# Editing a minibinder against thioredoxin

The target is thioredoxin from Amygdalobacter.

Target sequence: MTKSVEIDNENFQEVVANGTHLIELGGDGCSGCIALKPIVMDLLPKYPDVIYHNVVVTHRTSEICHRYEIDRIPALLVIHNGVLVASVKGFQPAEILDLWLEDVISKLK

Starting binder sequence: PSEFYKEFGFDEEEITEEEFEAMMEYLKEELGGASDEEVYYFIKNNPDFRQNLPYYRKLIRRRRRQQ

The predicted pose of the binder on its target:
């Protein structure tokens, strides 16, 4: 599992320009975000080449939401070589996210 | 018959009514013992729910074979 780089409005395009990135967007007071975090953590070992970023939505990270039209949290973004290839907004159960992520990653070969 | 199924307007090819009912029961469990109405609003208010229907259907079909 690769350590995440702290993403903000200034660096996110450079950070995600190469490789496969899973960005989890969350924030304070978000029960769905709290429920989603352990689900994502349990899935990540299956995808060692995926670079994970846990991003708290603030004014310093808000351009990520604007760029990808994310109007609610939690949200998951898969960015491959700088291009958004999949997203899901809102909480989803573990088994659904497992199937979703497997499908998304398999299509990037 | 589920009036929620008809209200969402799913095609049988997307998910059958029987599969939708099973999905509702699955979601009630996954959402911590939610009511039918609470699951309805989870689906209605989730903009990406329909994109994930194939995954729900796959899971439901897998679970039914195990019964």
């Amino acid at each position: 599992m690769t350590k995440s780089v702290e993403i903000d409005n200034e660096n996110f395009q450079e950070v995600v320009a190469n490789g496969t990135h899973l960005i989890e967007l969350g924030g304070d007071g978000c029960s769905g975000c709290i429920a989603l975090k352990p689900i994502v953590m349990d899935l990540l070992p299956k995808y060692p080449d995926v670079i994970y970023h846990n991003v708290v939505v603030t004014h310093r990270t808000s351009e990520i939401c604007h760029r990808y039209e994310i109007d609610r949290i939690p949200a998951l973004l898969v960015i491959h070589n700088g291009v958004l290839v999949a997203s899901v907004k809102g909480f989803q159960p573990a088994e659904i996210l497992d199937l979703w992520l497997e499908d998304v990653i398999s299509k990037l070969k | 018959p589920s009036e929620f199924y008809k209200e969402f307007g799913f095609d049988e090819e997307e998910i059958t009514e029987e599969e939708f009912e099973a999905m509702m029961e699955y979601l009630k469990e996954e959402l911590g013992g939610a009511s039918d109405e609470e699951v309805y609003y989870f689906i209605k208010n989730n903009p990406d729910f329909r994109q994930n229907l194939p995954y729900y259907r796959k899971l439901i079909r897998r679970r039914r074979r195990q019964q």

All structures and outcomes here are computed predictions, not measurements, and real binding may differ.

## Asparagine 46 to leucine

The binder's loop residue Asn46 hydrogen-bonds to the backbone of target Phe91. Does leucine here hurt or help binding?

It hurts, by prediction, so the starting design remains the running best. Leu46 rests against target Gly90 and Gln92, but its side chain cannot hydrogen-bond, which probably explains the loss.

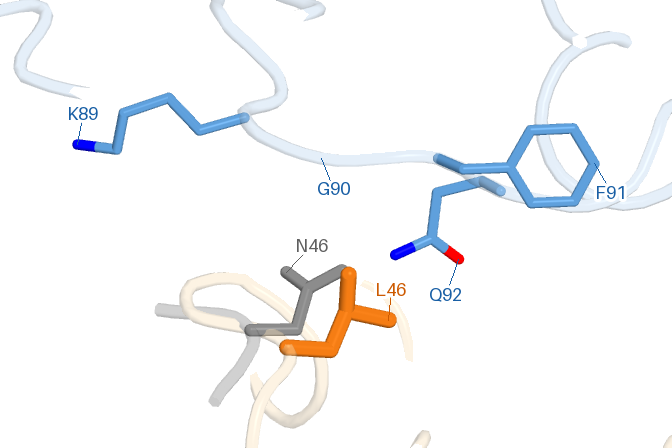
Asparagine 46 to leucine near target Gly90, Phe91 and Gln92, with the old side chain gray, the new one orange and target residues blue. Throughout, dashed lines are the polar contacts of just the one model drawn; only those that persist from model to model count as bonds in the text.

## Tyrosine 26 to histidine

In binder helix 2, Tyr26 lies against target Pro93 and Glu95, hydrogen-bonding to the latter. Does histidine make the association less stable?

Yes, predicted stability falls sharply, and no reliable binding arrangement emerges. Histidine may be too short to reach Glu95 while covering Pro93.

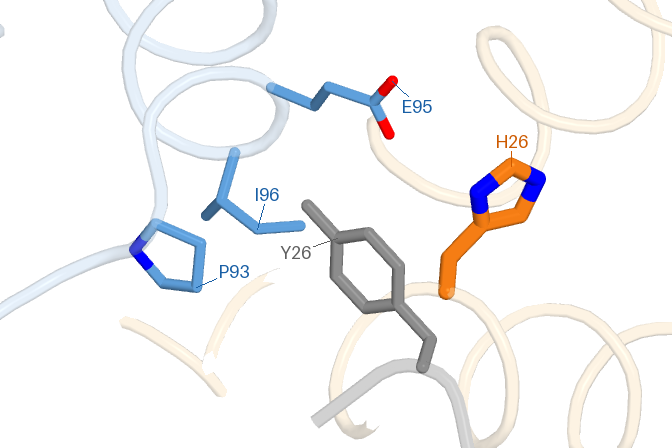
Tyrosine 26 to histidine near target Pro93, Glu95 and Ile96.

## Leucine 31 to phenylalanine, asparagine 46 to aspartate, tyrosine 55 to valine

Binder Leu31 touches target Phe91, whose backbone bonds with binder Asn46. Tyr55, in binder helix 4, covers target Ile96, Leu99, Trp100 and Asp103, hydrogen-bonding to Asp103. What verdict would you give these edits?

Very unfavourable: predicted binding drops steeply, and the binder's placement becomes uncertain. Losing tyrosine's broad ring is a plausible cause, but the edits cannot be separated.

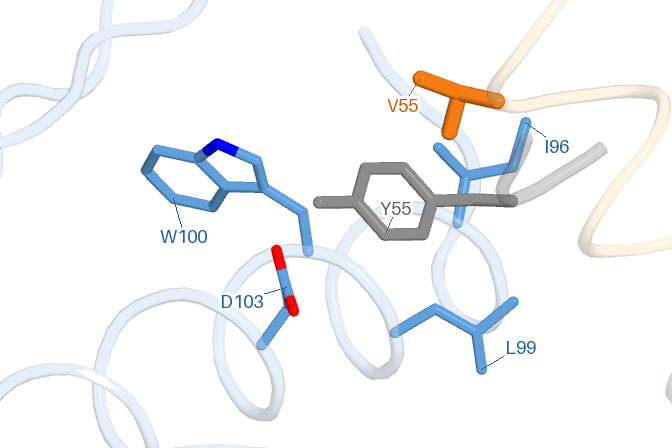
Tyrosine 55 to valine near target Ile96, Leu99, Trp100 and Asp103.

## Glutamate 30 to leucine, aspartate 48 to glutamate, tyrosine 56 to arginine

Binder Glu30 touches target Pro93, near the similarly charged Glu95. Binder Asp48 meets target Val88 and Lys89, hydrogen-bonding to the Lys89 backbone. Binder Tyr56 hydrogen-bonds to target Gln92 and covers Pro93 and Ile96. Should you worry about these edits?

Yes, binding is predicted to worsen greatly, with no dependable fit. Any of the edits could contribute.

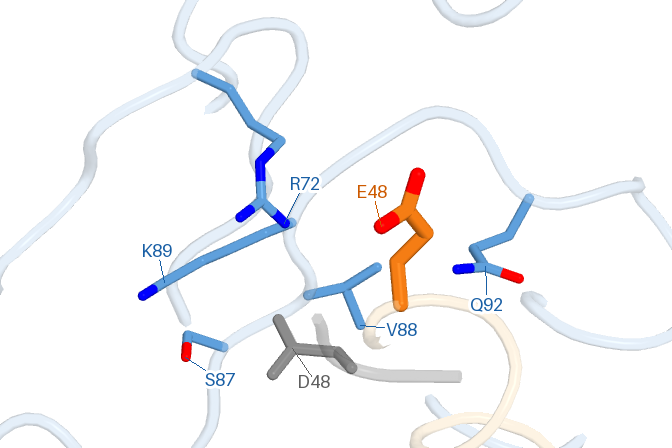
Aspartate 48 to glutamate near target Val88, Lys89 and Gln92.

## Leucine 27 to glutamine

Leu27, in binder helix 2, only grazes target Pro93. Does glutamine hurt or help?

It hurts badly in the prediction, which cannot place the binder with confidence. So slight a contact does not explain this; perhaps leucine supports the binder's own fold.

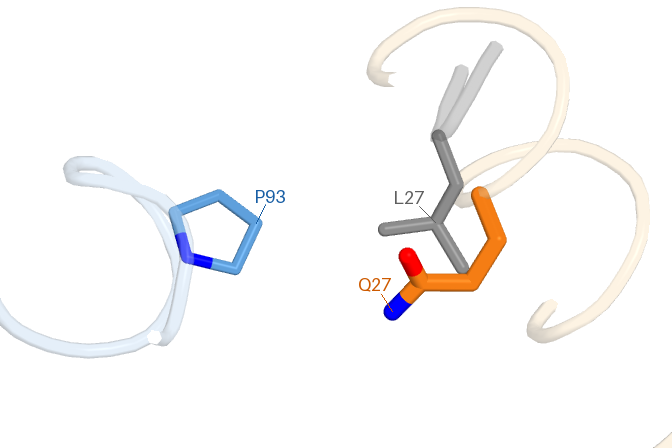
Leucine 27 to glutamine near target Pro93.

## Arginine 62 to methionine

Arg62, in binder helix 4, just brushes target Leu99. Does methionine make the association less stable?

No, modelled stability is about the same, and the edit is not kept. Met62 makes no lasting target contact, though binder Tyr26 now reaches target Ile96. Position 62 seems peripheral.

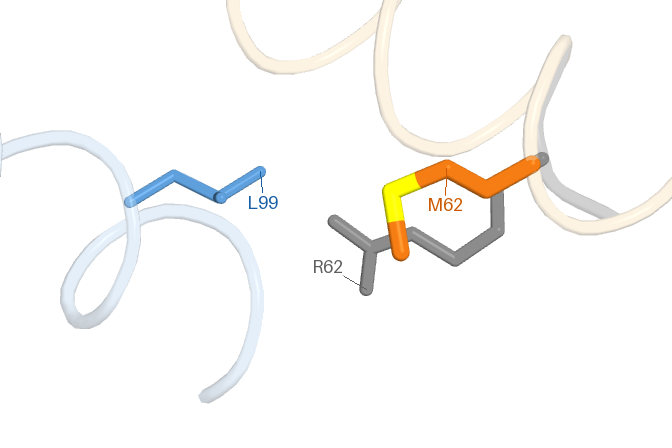
Arginine 62 to methionine near target Leu99.

## Leucine 31 to glutamate

Leu31, in binder helix 2, sits against target Phe91. What is your verdict on glutamate?

Unfavourable; predicted binding goes down. Glu31 has no consistent target contact, and binder Glu30 loses touch with target Pro93. A charged group is probably a poor partner for Phe91's nonpolar ring.

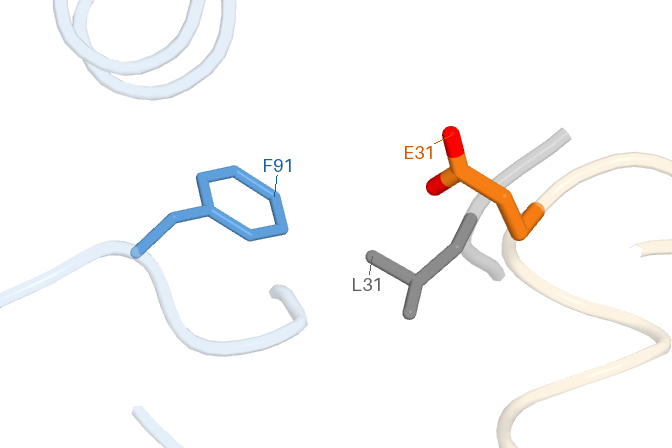
Leucine 31 to glutamate near target Phe91.

## Glutamate 30 to leucine

Glu30, in binder helix 2, touches target Pro93 and holds a negative charge near target Glu95. Is leucine alone a cause for worry?

Yes, binding is predicted to worsen. Leu30 keeps the Pro93 contact and removes the charge, but binder Tyr56 loses its hydrogen bond to target Gln92. Leucine's bulk may disturb the neighbouring fit.

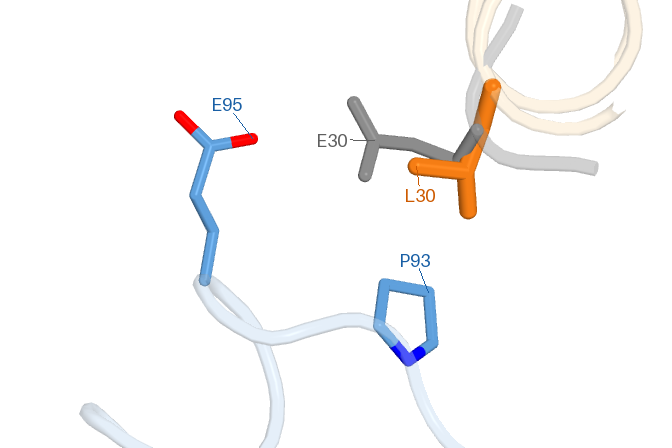
Glutamate 30 to leucine near target Pro93 and Glu95.

## Glutamate 30 to valine

Does valine in place of the same binder Glu30, beside target Pro93 and Glu95, hurt or help?

Neither, according to the prediction, so the running best stands. Val30 still touches Pro93. The smaller side chain seems tolerated, but removing the charge brings no evident gain.

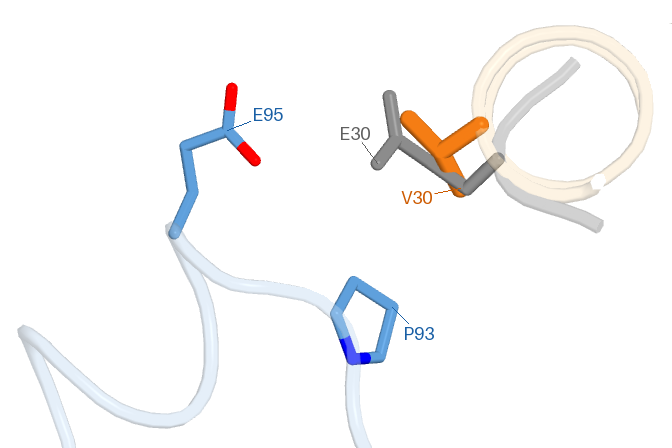
Glutamate 30 to valine near target Pro93 and Glu95.

## Leucine 27 to tyrosine, leucine 31 to glutamine, tyrosine 55 to threonine

Binder Leu27 skims target Pro93, binder Leu31 meets target Phe91, and binder Tyr55 spans target Ile96, Leu99, Trp100 and Asp103. Do these edits make the association less stable?

Yes, it is predicted to be far less stable, with no trustworthy arrangement. Threonine probably cannot cover tyrosine's patch, but both leucine positions have also proved sensitive alone.

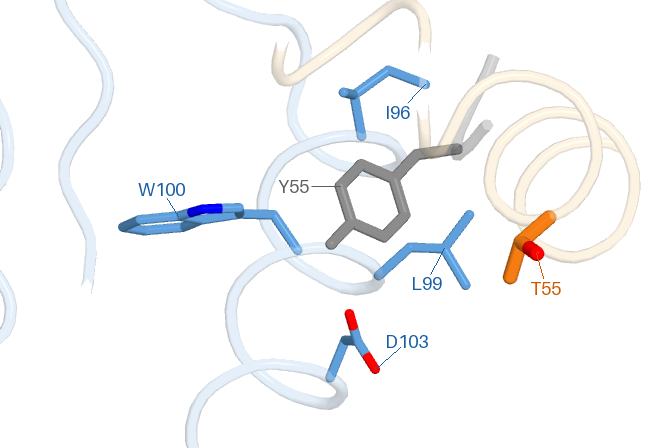
Tyrosine 55 to threonine, overlaid on the earlier design's pose, near target Ile96, Leu99, Trp100 and Asp103.

## Tyrosine 56 to leucine

Tyr56, in binder helix 4, hydrogen-bonds to target Gln92 and lies over Pro93 and Ile96. How would you judge leucine?

Very unfavourable; predicted binding plunges and the pose is unresolved. Leucine lacks both ring and hydroxyl, suggesting that nonpolar character alone is insufficient.

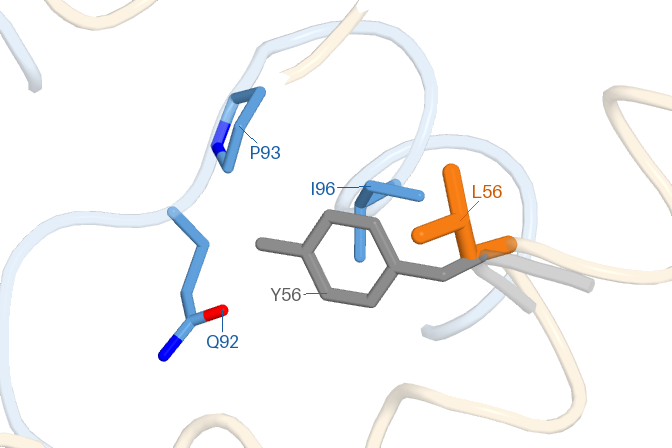
Tyrosine 56 to leucine near target Gln92, Pro93 and Ile96.

## Aspartate 48 to serine

The binder's loop residue Asp48 contacts target Val88 and Lys89 and hydrogen-bonds to the Lys89 backbone. Might serine wreck binding?

No, it is predicted to enhance it, and this variant becomes the running best. Ser48 keeps the backbone bond and the Val88 contact, though it no longer nestles against Lys89, and binder Tyr56 settles against target Gln92. A small, neutral side chain may fit this strand more comfortably.

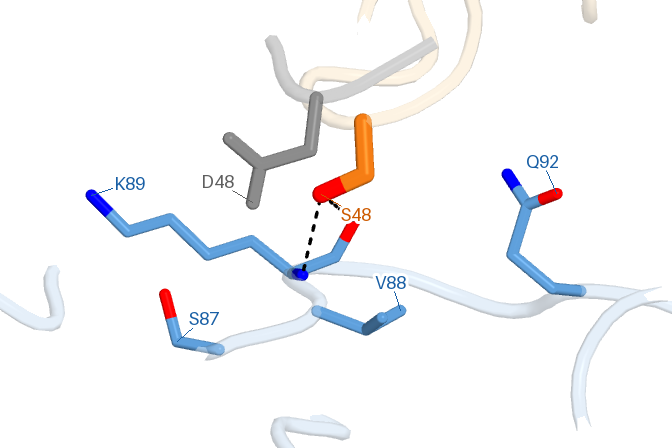
Aspartate 48 to serine near target Ser87, Val88 and Lys89.

## Tyrosine 56 to asparagine

Binder Tyr56 now lies against target Gln92, Pro93 and Ile96, still hydrogen-bonding to Gln92. Does asparagine hurt or help?

It hurts severely in the prediction, leaving no credible pose. Since leucine also fared poorly, this site probably needs tyrosine's combination of reach, ring and polar tip.

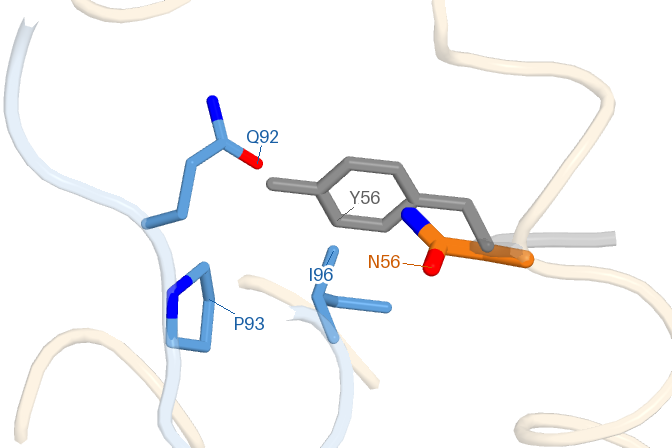
Tyrosine 56 to asparagine, overlaid on the earlier design's pose, near target Gln92, Pro93 and Ile96.

## Asparagine 52 to methionine

Asn52, in binder helix 4, touches target Gln92 and Ile96 and hydrogen-bonds to Gln92. Does methionine make the association less stable?

No, modelled stability rises, and the edit joins Ser48 in the running best. Met52 gives up the hydrogen bond but reaches target Val88 and Trp100 as well as Gln92 and Ile96. Binder Ser48 regains close contact with target Lys89, while binder Tyr55 leaves Ile96. Flexible methionine likely fills this largely nonpolar patch better.

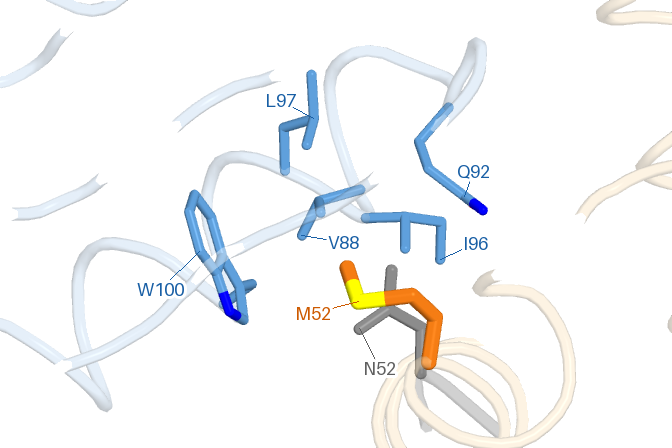
Asparagine 52 to methionine near target Val88, Gln92, Ile96 and Trp100.

## Leucine 31 to glutamate, leucine 59 to phenylalanine, arginine 63 to glutamate

Binder Leu31 meets target Phe91. In binder helix 4, Leu59 touches target Glu95 and Ile96, and Arg63 forms a salt bridge with Glu95. What verdict do these edits earn?

Unfavourable; predicted binding declines. Phe59 keeps leucine's contacts, but Glu31 only grazes Phe91 and Glu63 loses the salt bridge. Glu31 was harmful alone and could account for the decline, though the charge reversal may contribute.

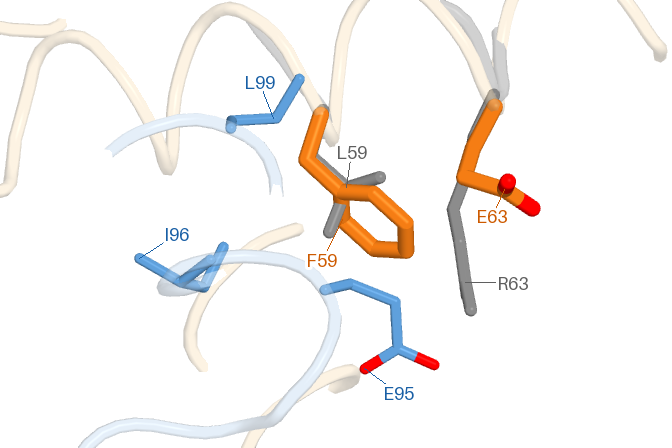
Leucine 59 to phenylalanine and arginine 63 to glutamate near target Glu95, Ile96 and Leu99.

## Asparagine 46 to methionine, proline 47 to isoleucine, leucine 59 to methionine

Binder Asn46 now hydrogen-bonds to target Gln92 and the Phe91 backbone. Its loop neighbour Pro47 touches target Arg72 and Lys89, and binder Leu59 meets target Glu95 and Ile96. Should these edits worry you?

Yes, binding is expected to worsen. Ile47 and Met59 preserve their contacts, but Met46 merely brushes Gln92. Binder Tyr26 loses its bond to Glu95, binder Leu31 leaves Phe91, and binder Glu30 is no longer near Glu95. Losing Asn46's hydrogen bonds is a likely factor, echoing the leucine result.

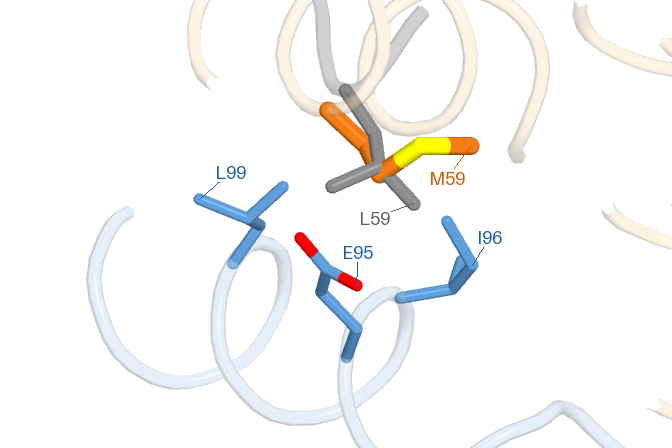
Leucine 59 to methionine near target Glu95, Ile96 and Leu99.

## Proline 1 to serine, aspartate 11 to threonine, glutamate 30 to alanine

The binder's loop residues Pro1 and Asp11 have no persistent target contact, while binder Glu30 touches target Pro93 near Glu95. Do these edits hurt or help?

They help, by prediction, and all enter the running best. Ser1 and Thr11 remain off the interface, and Ala30 keeps Pro93. Binder Tyr26 gains close contact with Glu95, while binder Tyr56 rests less closely on target Gln92. Alanine may remove repulsion without adding bulk, but the distant edits could also matter.

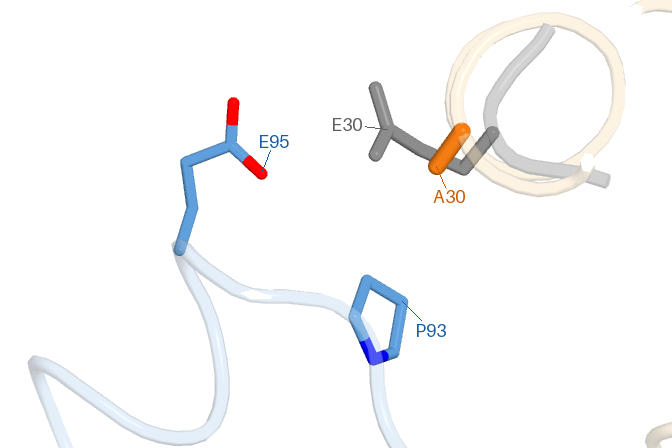
Glutamate 30 to alanine near target Pro93 and Glu95.

## What this target wants from a binder

The best design overall carries Ser1, Thr11, Ala30, Ser48 and Met52. Its interface is confidently modelled, and it is predicted to bind far better than the start.

Final binder sequence: SSEFYKEFGFTEEEITEEEFEAMMEYLKEALGGASDEEVYYFIKNNPSFRQMLPYYRKLIRRRRRQQ

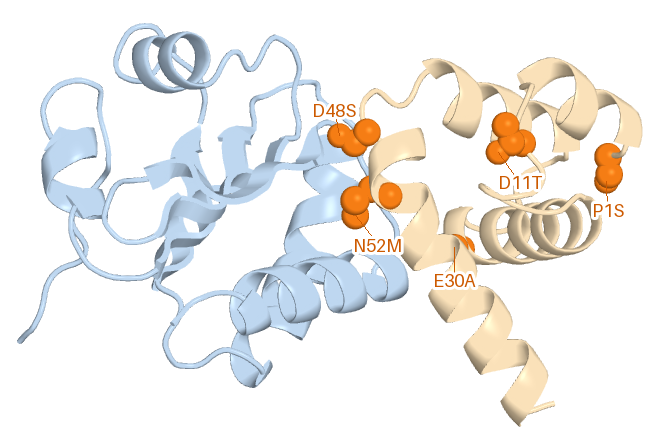
The whole final complex, with the target pale blue, the binder pale orange and side chains that differ from the start as orange spheres.

Along the target's helix and adjoining loop, the predictions favour binder tyrosines that combine a broad ring with a hydrogen bond: Tyr26 to target Glu95, Tyr56 to Gln92 and, though never edited alone, Tyr55 to Asp103. They also favour a flexible, nonpolar side chain at binder position 52, reaching target Val88, Ile96 and Trp100.

In the binder's loop, they favour compact polar residues that bond to the target's backbone: Asn46 to Phe91 and Ser48 to Lys89. In binder helix 2, they favour leucine at 27 and 31 and, more tentatively, a small residue at 30.

The predictions argue against shrinking those binder tyrosines, making position 46 nonpolar, or placing glutamine at 27, leucine at 30 or a negative charge at 31.